Student: The target is a ProQ/FINO family protein from Vibrio.

Target sequence: MSKTMKNKVTNVSNSEKSDGKYLLKEQDVITNSKRERIKAAVQTLRSLFTKLPLEVGTGKEVREILRSHGHSHRDSSNAIYRFTSSKAYLLAIINGTVRYNPDGTPGSKITKQHRNEALLRLKKLRTKTGSKNSSK

Starting antibody Fv: VH: QVQLQQSGAELMNPGASVKISCKSTGYNFLVYAMEWVKQRPGHGLEWMGEILPHFGKTNHNEKFKGKAIFTADASSNTAYMELSSLTSEDSAVYYCARQLYGYRSGFGYWGQGTLVTVSA VL: DVLMTQTPLSLPVSLGDQASISCRSSQTLLDSDGNNYVEWYLQKPGQSPKLLIYKASNRFSGVPDRVSGSGSGTDFTLKISRVEAEDLGVYYCFQTYSKPYTFGGGTKLEIK

Predicted complex (target, then binder):
Amino acid sequence: MSKTMKNKVTNVSNSEKSDGKYLLKEQDVITNSKRERIKAAVQTLRSLFTKLPLEVGTGKEVREILRSHGHSHRDSSNAIYRFTSSKAYLLAIINGTVRYNPDGTPGSKITKQHRNEALLRLKKLRTKTGSKNSSK
Amino acid sequence: QVQLQQSGAELMNPGASVKISCKSTGYNFLVYAMEWVKQRPGHGLEWMGEILPHFGKTNHNEKFKGKAIFTADASSNTAYMELSSLTSEDSAVYYCARQLYGYRSGFGYWGQGTLVTVSA
Amino acid sequence: DVLMTQTPLSLPVSLGDQASISCRSSQTLLDSDGNNYVEWYLQKPGQSPKLLIYKASNRFSGVPDRVSGSGSGTDFTLKISRVEAEDLGVYYCFQTYSKPYTFGGGTKLEIK
């Protein structure tokens, strides 16, 4: 009969309590680690912004959109940096013709200077990746 | 251009449910929260809550939790609000609205409003 | 919940007058990012609300410069330097500092 009261509370609170302290600690670490939070914010960016590259000067708006999706200011800033520095984003600059506003409408044309800068940044990424994997 | 087109007026019996639509055009529906606002005659404006269409995440004004359900259909760019267990206090104009620049930037775009009348 | 108190409830004016509408919040609306999360809306009969001012003092596109917002913390003001017929209607302040977002009770700007 403490089982009946505990059944209502404990059944609601879960059978995943088989090693409750350890499982809760591990899940908390996984869900709250800085790396995993930033990774989640990057995934939000990828899911929302499929038309790339984004317009110059829209970083504040993109950060506010991420904040509306529950990401902190700092995690959002870190995620935007990772997202705009990624290989896929740099390729979008190199291969694209226009930038896009966060609302999906076309913005300014991609300048030759920005295209050349993206090429240099991509070259540096490939050099670092090749250096890291040289023993392969 | 950004447009929010709401469904037409509804005359409802007490205890019934009603579902109001807000169809979006001219922007990426998934990026921006859809806001819902209630206006009773003579009572001003009340923020009811919002939905983030891509993930279906909702935030409610607690006053309307259990009264209003927000949903979104990405394939039709349409947000919905369902009101349940209607009473005369639910007789109002309901608006959908969208923020200008994502978050806390002003509701720059509004639907035309949907009048719901609950008969006594 | 943040209470938004608007005064006056009714503001009779003559065309060409200056109008001033006050909004007080029950807590500060100044966030750590330096912005005051207060907006102002005008609603004319039979129309949806229209955004005038966001973040306390930024005019939305198409809003004439005779309409201005000011204030910080808990005290905010909307001013219209020379009232025109198109300015008549009900004005609402609105806070987005914290959820639930809340409107003021409204101020009806009308002809004497």

Tutor: Every structure and outcome we discuss comes from prediction, not measurement, so real binding may differ.

Student: With the heavy (H:) and light (L:) chains numbered sequentially and target residues unprefixed, what does H:N28→H do in the first step?

Tutor: It gives a poorer predicted binder. In CDR-H1, H:N28 hydrogen-bonds to the backbone of target L48, while its own backbone bonds to that of D103. With histidine, the antibody has no reliable placement, so new contacts cannot be read. The ring may be too bulky so close to the target's backbone.

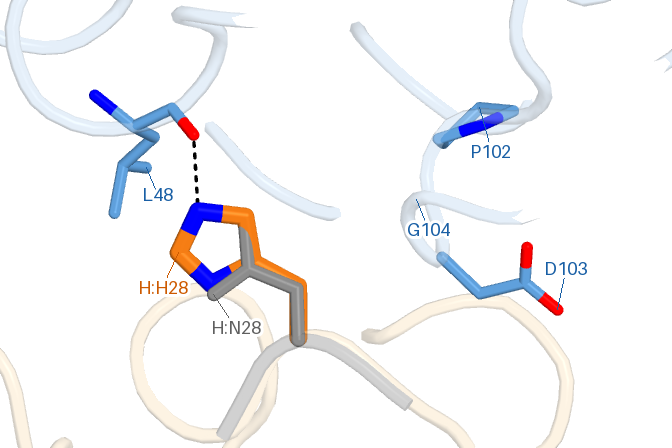
H:N28→H near target L48, P102, D103 and G104, with the old side chain gray, the new one orange and the target blue. Throughout, dashed lines are the polar contacts of just the one model drawn; the text goes by what most predictions agree on, which may be fewer bonds.

Student: What about H:G26→I/H:L52→V/H:Y103→W?

Tutor: Together they are predicted to be harmful. Originally H:G26 grazes T105, H:L52 in CDR-H2 rests against S68 and H69, and H:Y103 in CDR-H3 lies along E64, R67 and S68. The variant's position is uncertain, and any of the three changes in size could be responsible.

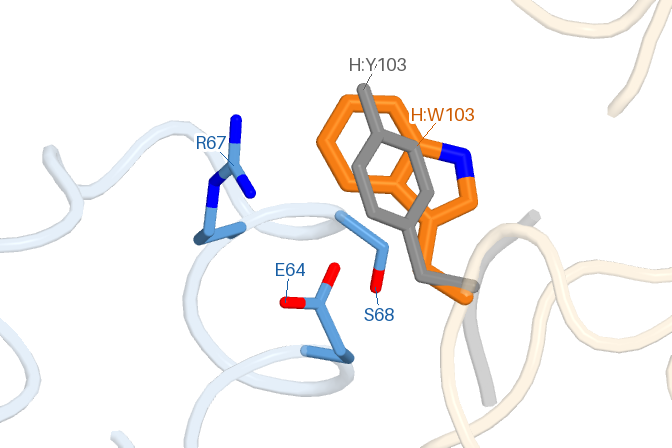
H:Y103→W overlaid on the earlier pose, near target E64, R67 and S68.

Student: How does H:Y101→E fare?

Tutor: The result is a poorer predicted binder, with no dependable pose. H:Y101 in CDR-H3 leans on E61, on a helix that also carries E64. A glutamate would bring negative charge to an already acidic patch, so repulsion is a plausible cause.

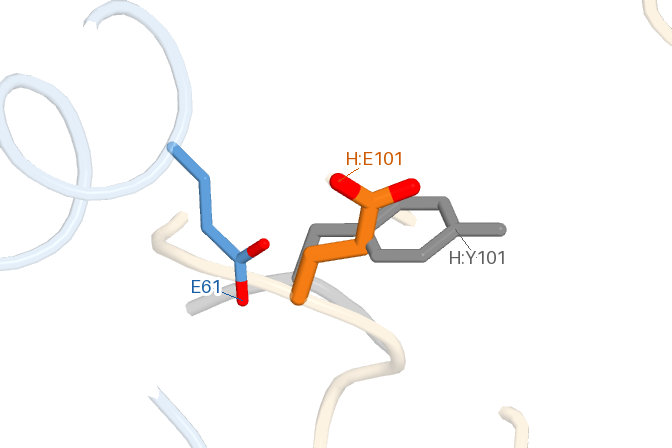
H:Y101→E overlaid on the earlier pose, beside target E61.

Student: And H:V31→I/H:L52→T/H:F55→L?

Tutor: This combination is predicted to be harmful. H:V31 sits against the hydrophobic group of L48, F49 and I65, while H:L52 meets S68 and H69, and H:F55 meets T44 and H69. Reshaping all three leaves the docking unresolved, and no single mutation can take the blame.

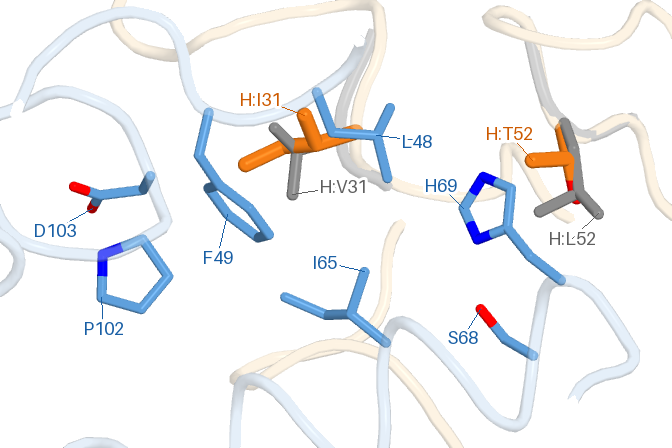
H:V31→I and H:L52→T overlaid on the earlier pose, with target L48, F49, I65, S68 and H69 among the residues drawn.

Student: What happens with H:V31→W alone?

Tutor: That too makes a poorer predicted binder, without a trustworthy pose. Tryptophan is hydrophobic, like L48, F49 and I65, but far larger than the valine that contacts them. I infer that this spot has little spare room.

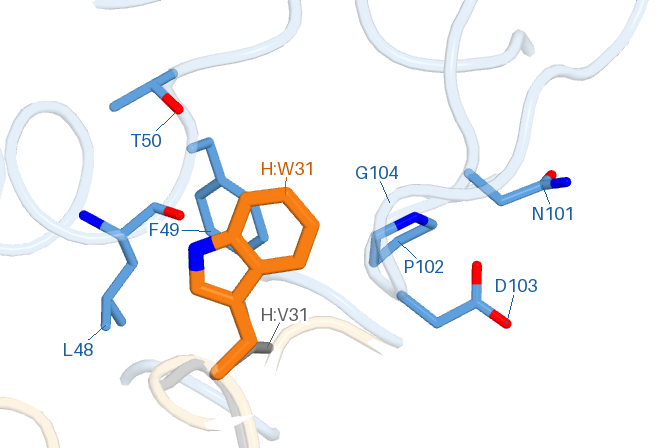
H:V31→W overlaid on the earlier pose, near target L48, F49, T50 and N101 to G104.

Student: Does H:Y27→H change anything?

Tutor: It is predicted to be harmful, and the pose becomes uncertain. H:Y27 only brushes D103, so its contacts do not explain this. The tyrosine may help hold CDR-H1 in shape.

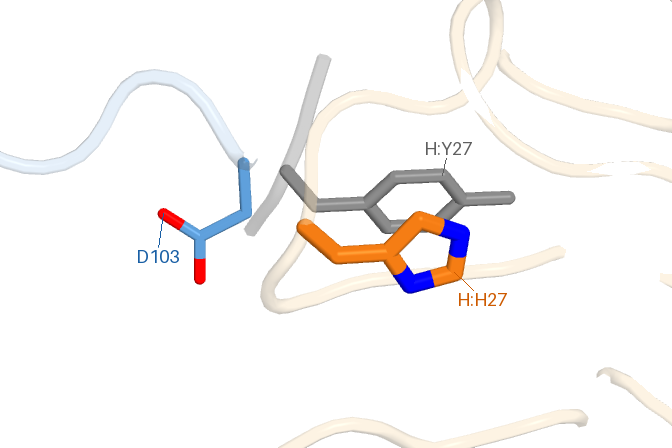
H:Y27→H beside target D103.

Student: How about the same mutation further along that loop, H:Y32→H?

Tutor: A poorer predicted binder results. H:Y32 hydrogen-bonds to E61 and to the backbone of D103, and presses against I65 and D103, linking a target helix to a target loop. No convincing pose emerges with histidine, which may be too short to span them.

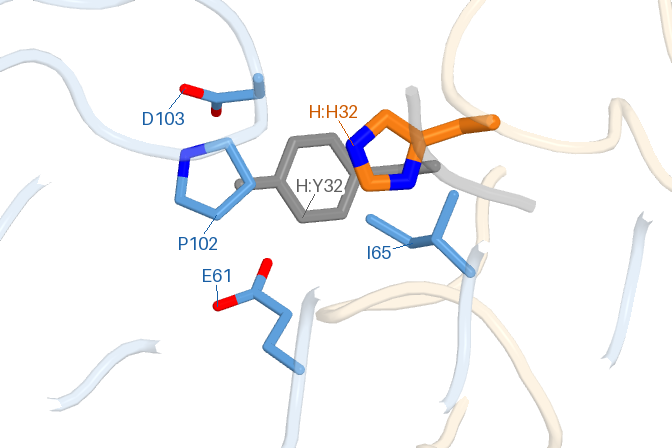
H:Y32→H among target E61, I65, P102 and D103.

Student: And H:Y32→R?

Tutor: Arginine is also predicted to be harmful, with the placement again in doubt. A positive charge might seem suited to E61 and D103, but a flexible chain is a weak substitute for a flat ring against I65. Both replacements suggest that tyrosine's shape and hydrogen bonding matter here.

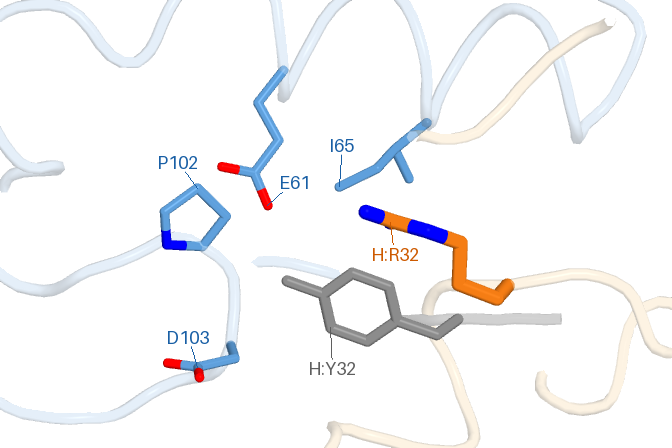
H:Y32→R among target E61, I65, P102 and D103.

Student: What does H:Y101→N do?

Tutor: It is predicted to be harmless, though it brings no gain and is not kept. Asparagine contacts E61 just as tyrosine does. The ring therefore seems dispensable, which supports charge as the trouble with glutamate.

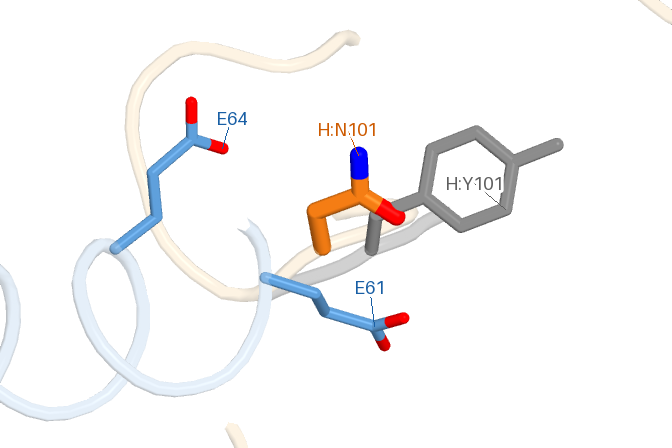
H:Y101→N near target E61 and E64.

Student: What comes of H:N28→Y/H:Y32→R/L:D33→A?

Tutor: The variant is a poorer predicted binder and cannot be placed reliably. It replaces both CDR-H1 residues that hydrogen-bond to D103, whereas L:D33 in CDR-L1 has no lasting target contact. H:Y32→R is already unfavorable alone, so we learn little about the other two.

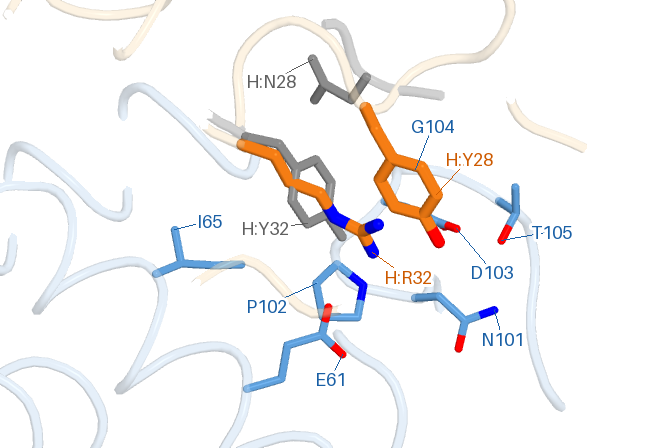
H:N28→Y and H:Y32→R overlaid on the earlier pose, near target E61, I65 and N101 to T105.

Student: And H:V31→I/H:H54→Q/H:K57→F?

Tutor: These are predicted to be harmful as a set, and the starting sequence remains the best design so far. H:V31 contacts L48, F49 and I65, H:H54 lies against S47 and L48, and H:K57 makes no consistent contact. The new pose is unresolved. Both variants with isoleucine at H:31 fare worse, which fits a tight space, but neither isolates it.

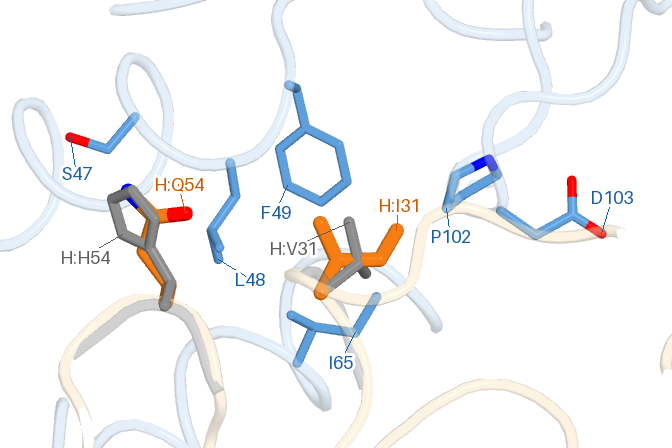
H:V31→I and H:H54→Q overlaid on the earlier pose, near target S47, L48, F49, I65, P102 and D103.

Student: What is the outcome of H:N28→S?

Tutor: It yields a better predicted binder and becomes the best design so far. Serine gives up the hydrogen bond to the L48 backbone, keeps the backbone pairing with D103, and adds a side-chain hydrogen bond to the D103 backbone. A small polar residue appears to sit against this target loop more comfortably than asparagine or histidine.

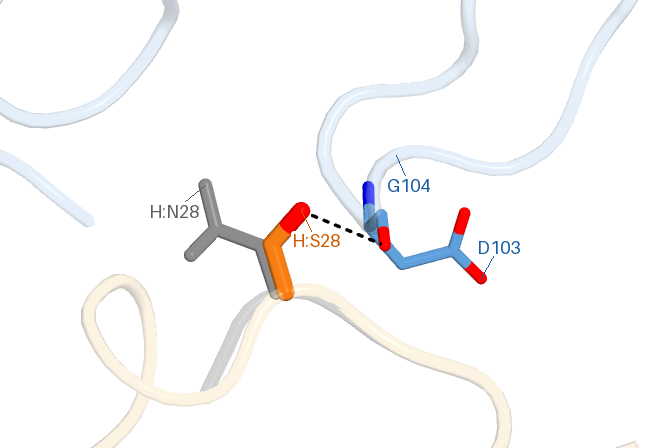
H:N28→S near target D103 and G104, with the old binder overlaid on the new pose.

Student: Building on that, what about H:F55→N?

Tutor: This is predicted to be very helpful, and it is carried forward. In the serine-bearing design, H:F55 no longer holds a steady contact with the target, and asparagine makes none either. However, neighboring H:H54 now rests against H69. Removing an unengaged hydrophobic ring may let CDR-H2 settle closer, though the contacts hardly account for so large a gain.

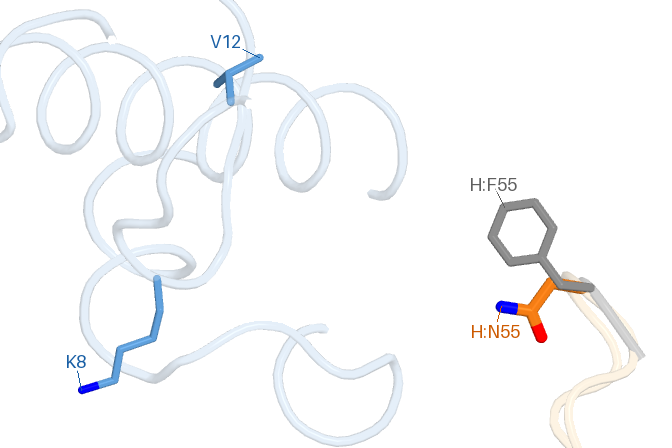
H:F55→N with target K8 and V12.

Student: How does H:A33→M/H:Y101→R/H:Y103→S turn out?

Tutor: It is a better predicted binder, and all three mutations join the best design so far. H:R101 keeps the contact with E61 and adds a salt bridge to E64. H:S103 gives up tyrosine's broad contact with E64, R67 and S68 and only skims S68, as does H:M33, where alanine had no steady contact. Elsewhere, H:R104 is no longer close to the similarly charged R67, and H:Y32 loses its hydrogen bond to E61.

The salt bridge is an attractive explanation, given how glutamate and asparagine fare at H:101. Relief of charge repulsion could also contribute, and the three mutations cannot be credited separately.

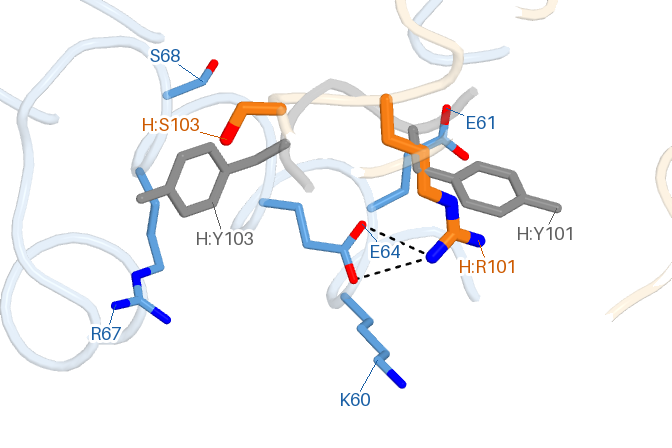
H:Y101→R and H:Y103→S near target K60, E61, E64, R67 and S68.

Student: What does L:V38→L do?

Tutor: It is predicted to be harmless, with essentially no change, and is not adopted. Neither valine nor leucine at this CDR-L1 position engages the target, so a conservative swap has little to alter.

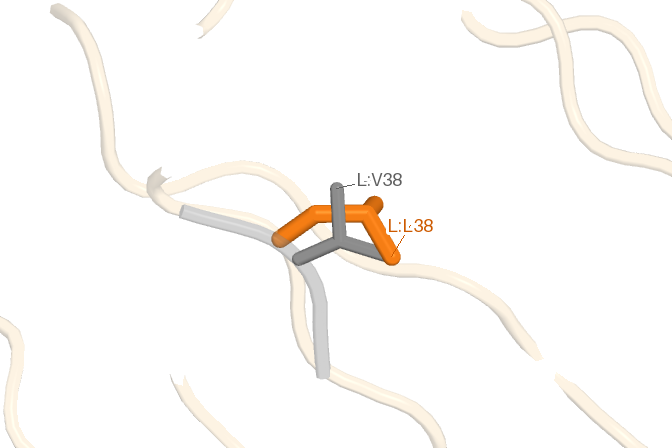
L:V38→L, with no target residue near enough to be drawn.

Student: And H:L52→E?

Tutor: That produces a much poorer predicted binder, so leucine stays. By now H:L52 rests on H69 alone. Glutamate keeps that contact and adds a hydrogen bond to H69, while H:S103 settles against S68. The extra contacts do not explain the loss. Partly burying a charge where leucine sat may cost more than the new bond repays.

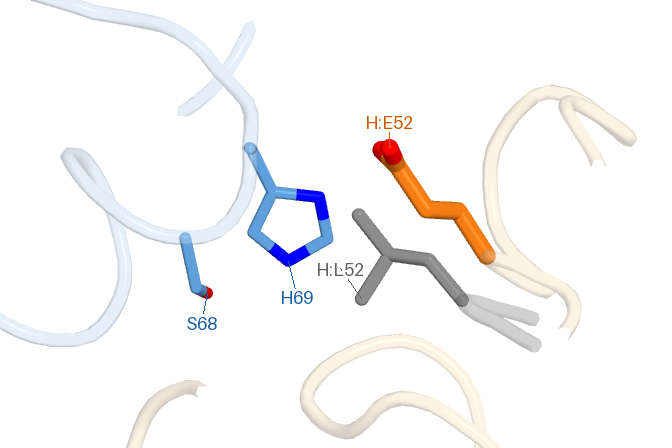
H:L52→E beside target S68 and H69.

Student: Which design is best overall?

Tutor: The one carrying H:N28→S/H:A33→M/H:F55→N/H:Y101→R/H:Y103→S. It is a far better predicted binder than the start, and its interface is modelled with confidence.

Final sequence: VH: QVQLQQSGAELMNPGASVKISCKSTGYSFLVYMMEWVKQRPGHGLEWMGEILPHNGKTNHNEKFKGKAIFTADASSNTAYMELSSLTSEDSAVYYCARQLRGSRSGFGYWGQGTLVTVSA VL: DVLMTQTPLSLPVSLGDQASISCRSSQTLLDSDGNNYVEWYLQKPGQSPKLLIYKASNRFSGVPDRVSGSGSGTDFTLKISRVEAEDLGVYYCFQTYSKPYTFGGGTKLEIK

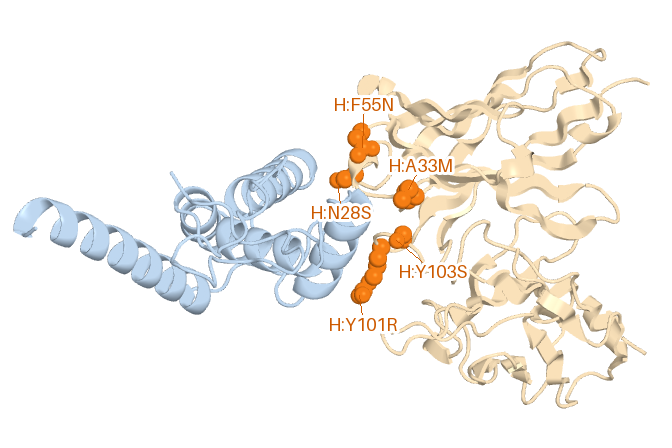
The whole final complex, with the target pale blue, the binder pale orange and side chains that differ from the start as orange spheres.

Student: So what does this target want from a binder?

Tutor: The predictions favor an interface carried by the heavy chain. In CDR-H1, they prefer a small polar serine at H:28 to hydrogen-bond with the D103 backbone, and a compact hydrophobic valine at H:31 against L48, F49 and I65. Tyrosine at H:32 covers I65 and D103 and also bonds to the D103 backbone.

In CDR-H2, they favor leucine at H:52 against H69, and a small polar residue over phenylalanine at H:55. The best design also keeps histidine at H:54, which hydrogen-bonds to S47 and contacts L48 and H69. In CDR-H3, arginine at H:101 suits acidic E61 and E64, although its benefit appears only alongside H:M33 and H:S103.

The predictions argue against bulky rings at H:28 and H:31, against glutamate at H:52 or H:101, and against replacing the tyrosines at H:27 and H:32, even where the substitute offers a tempting charge or hydrogen bond.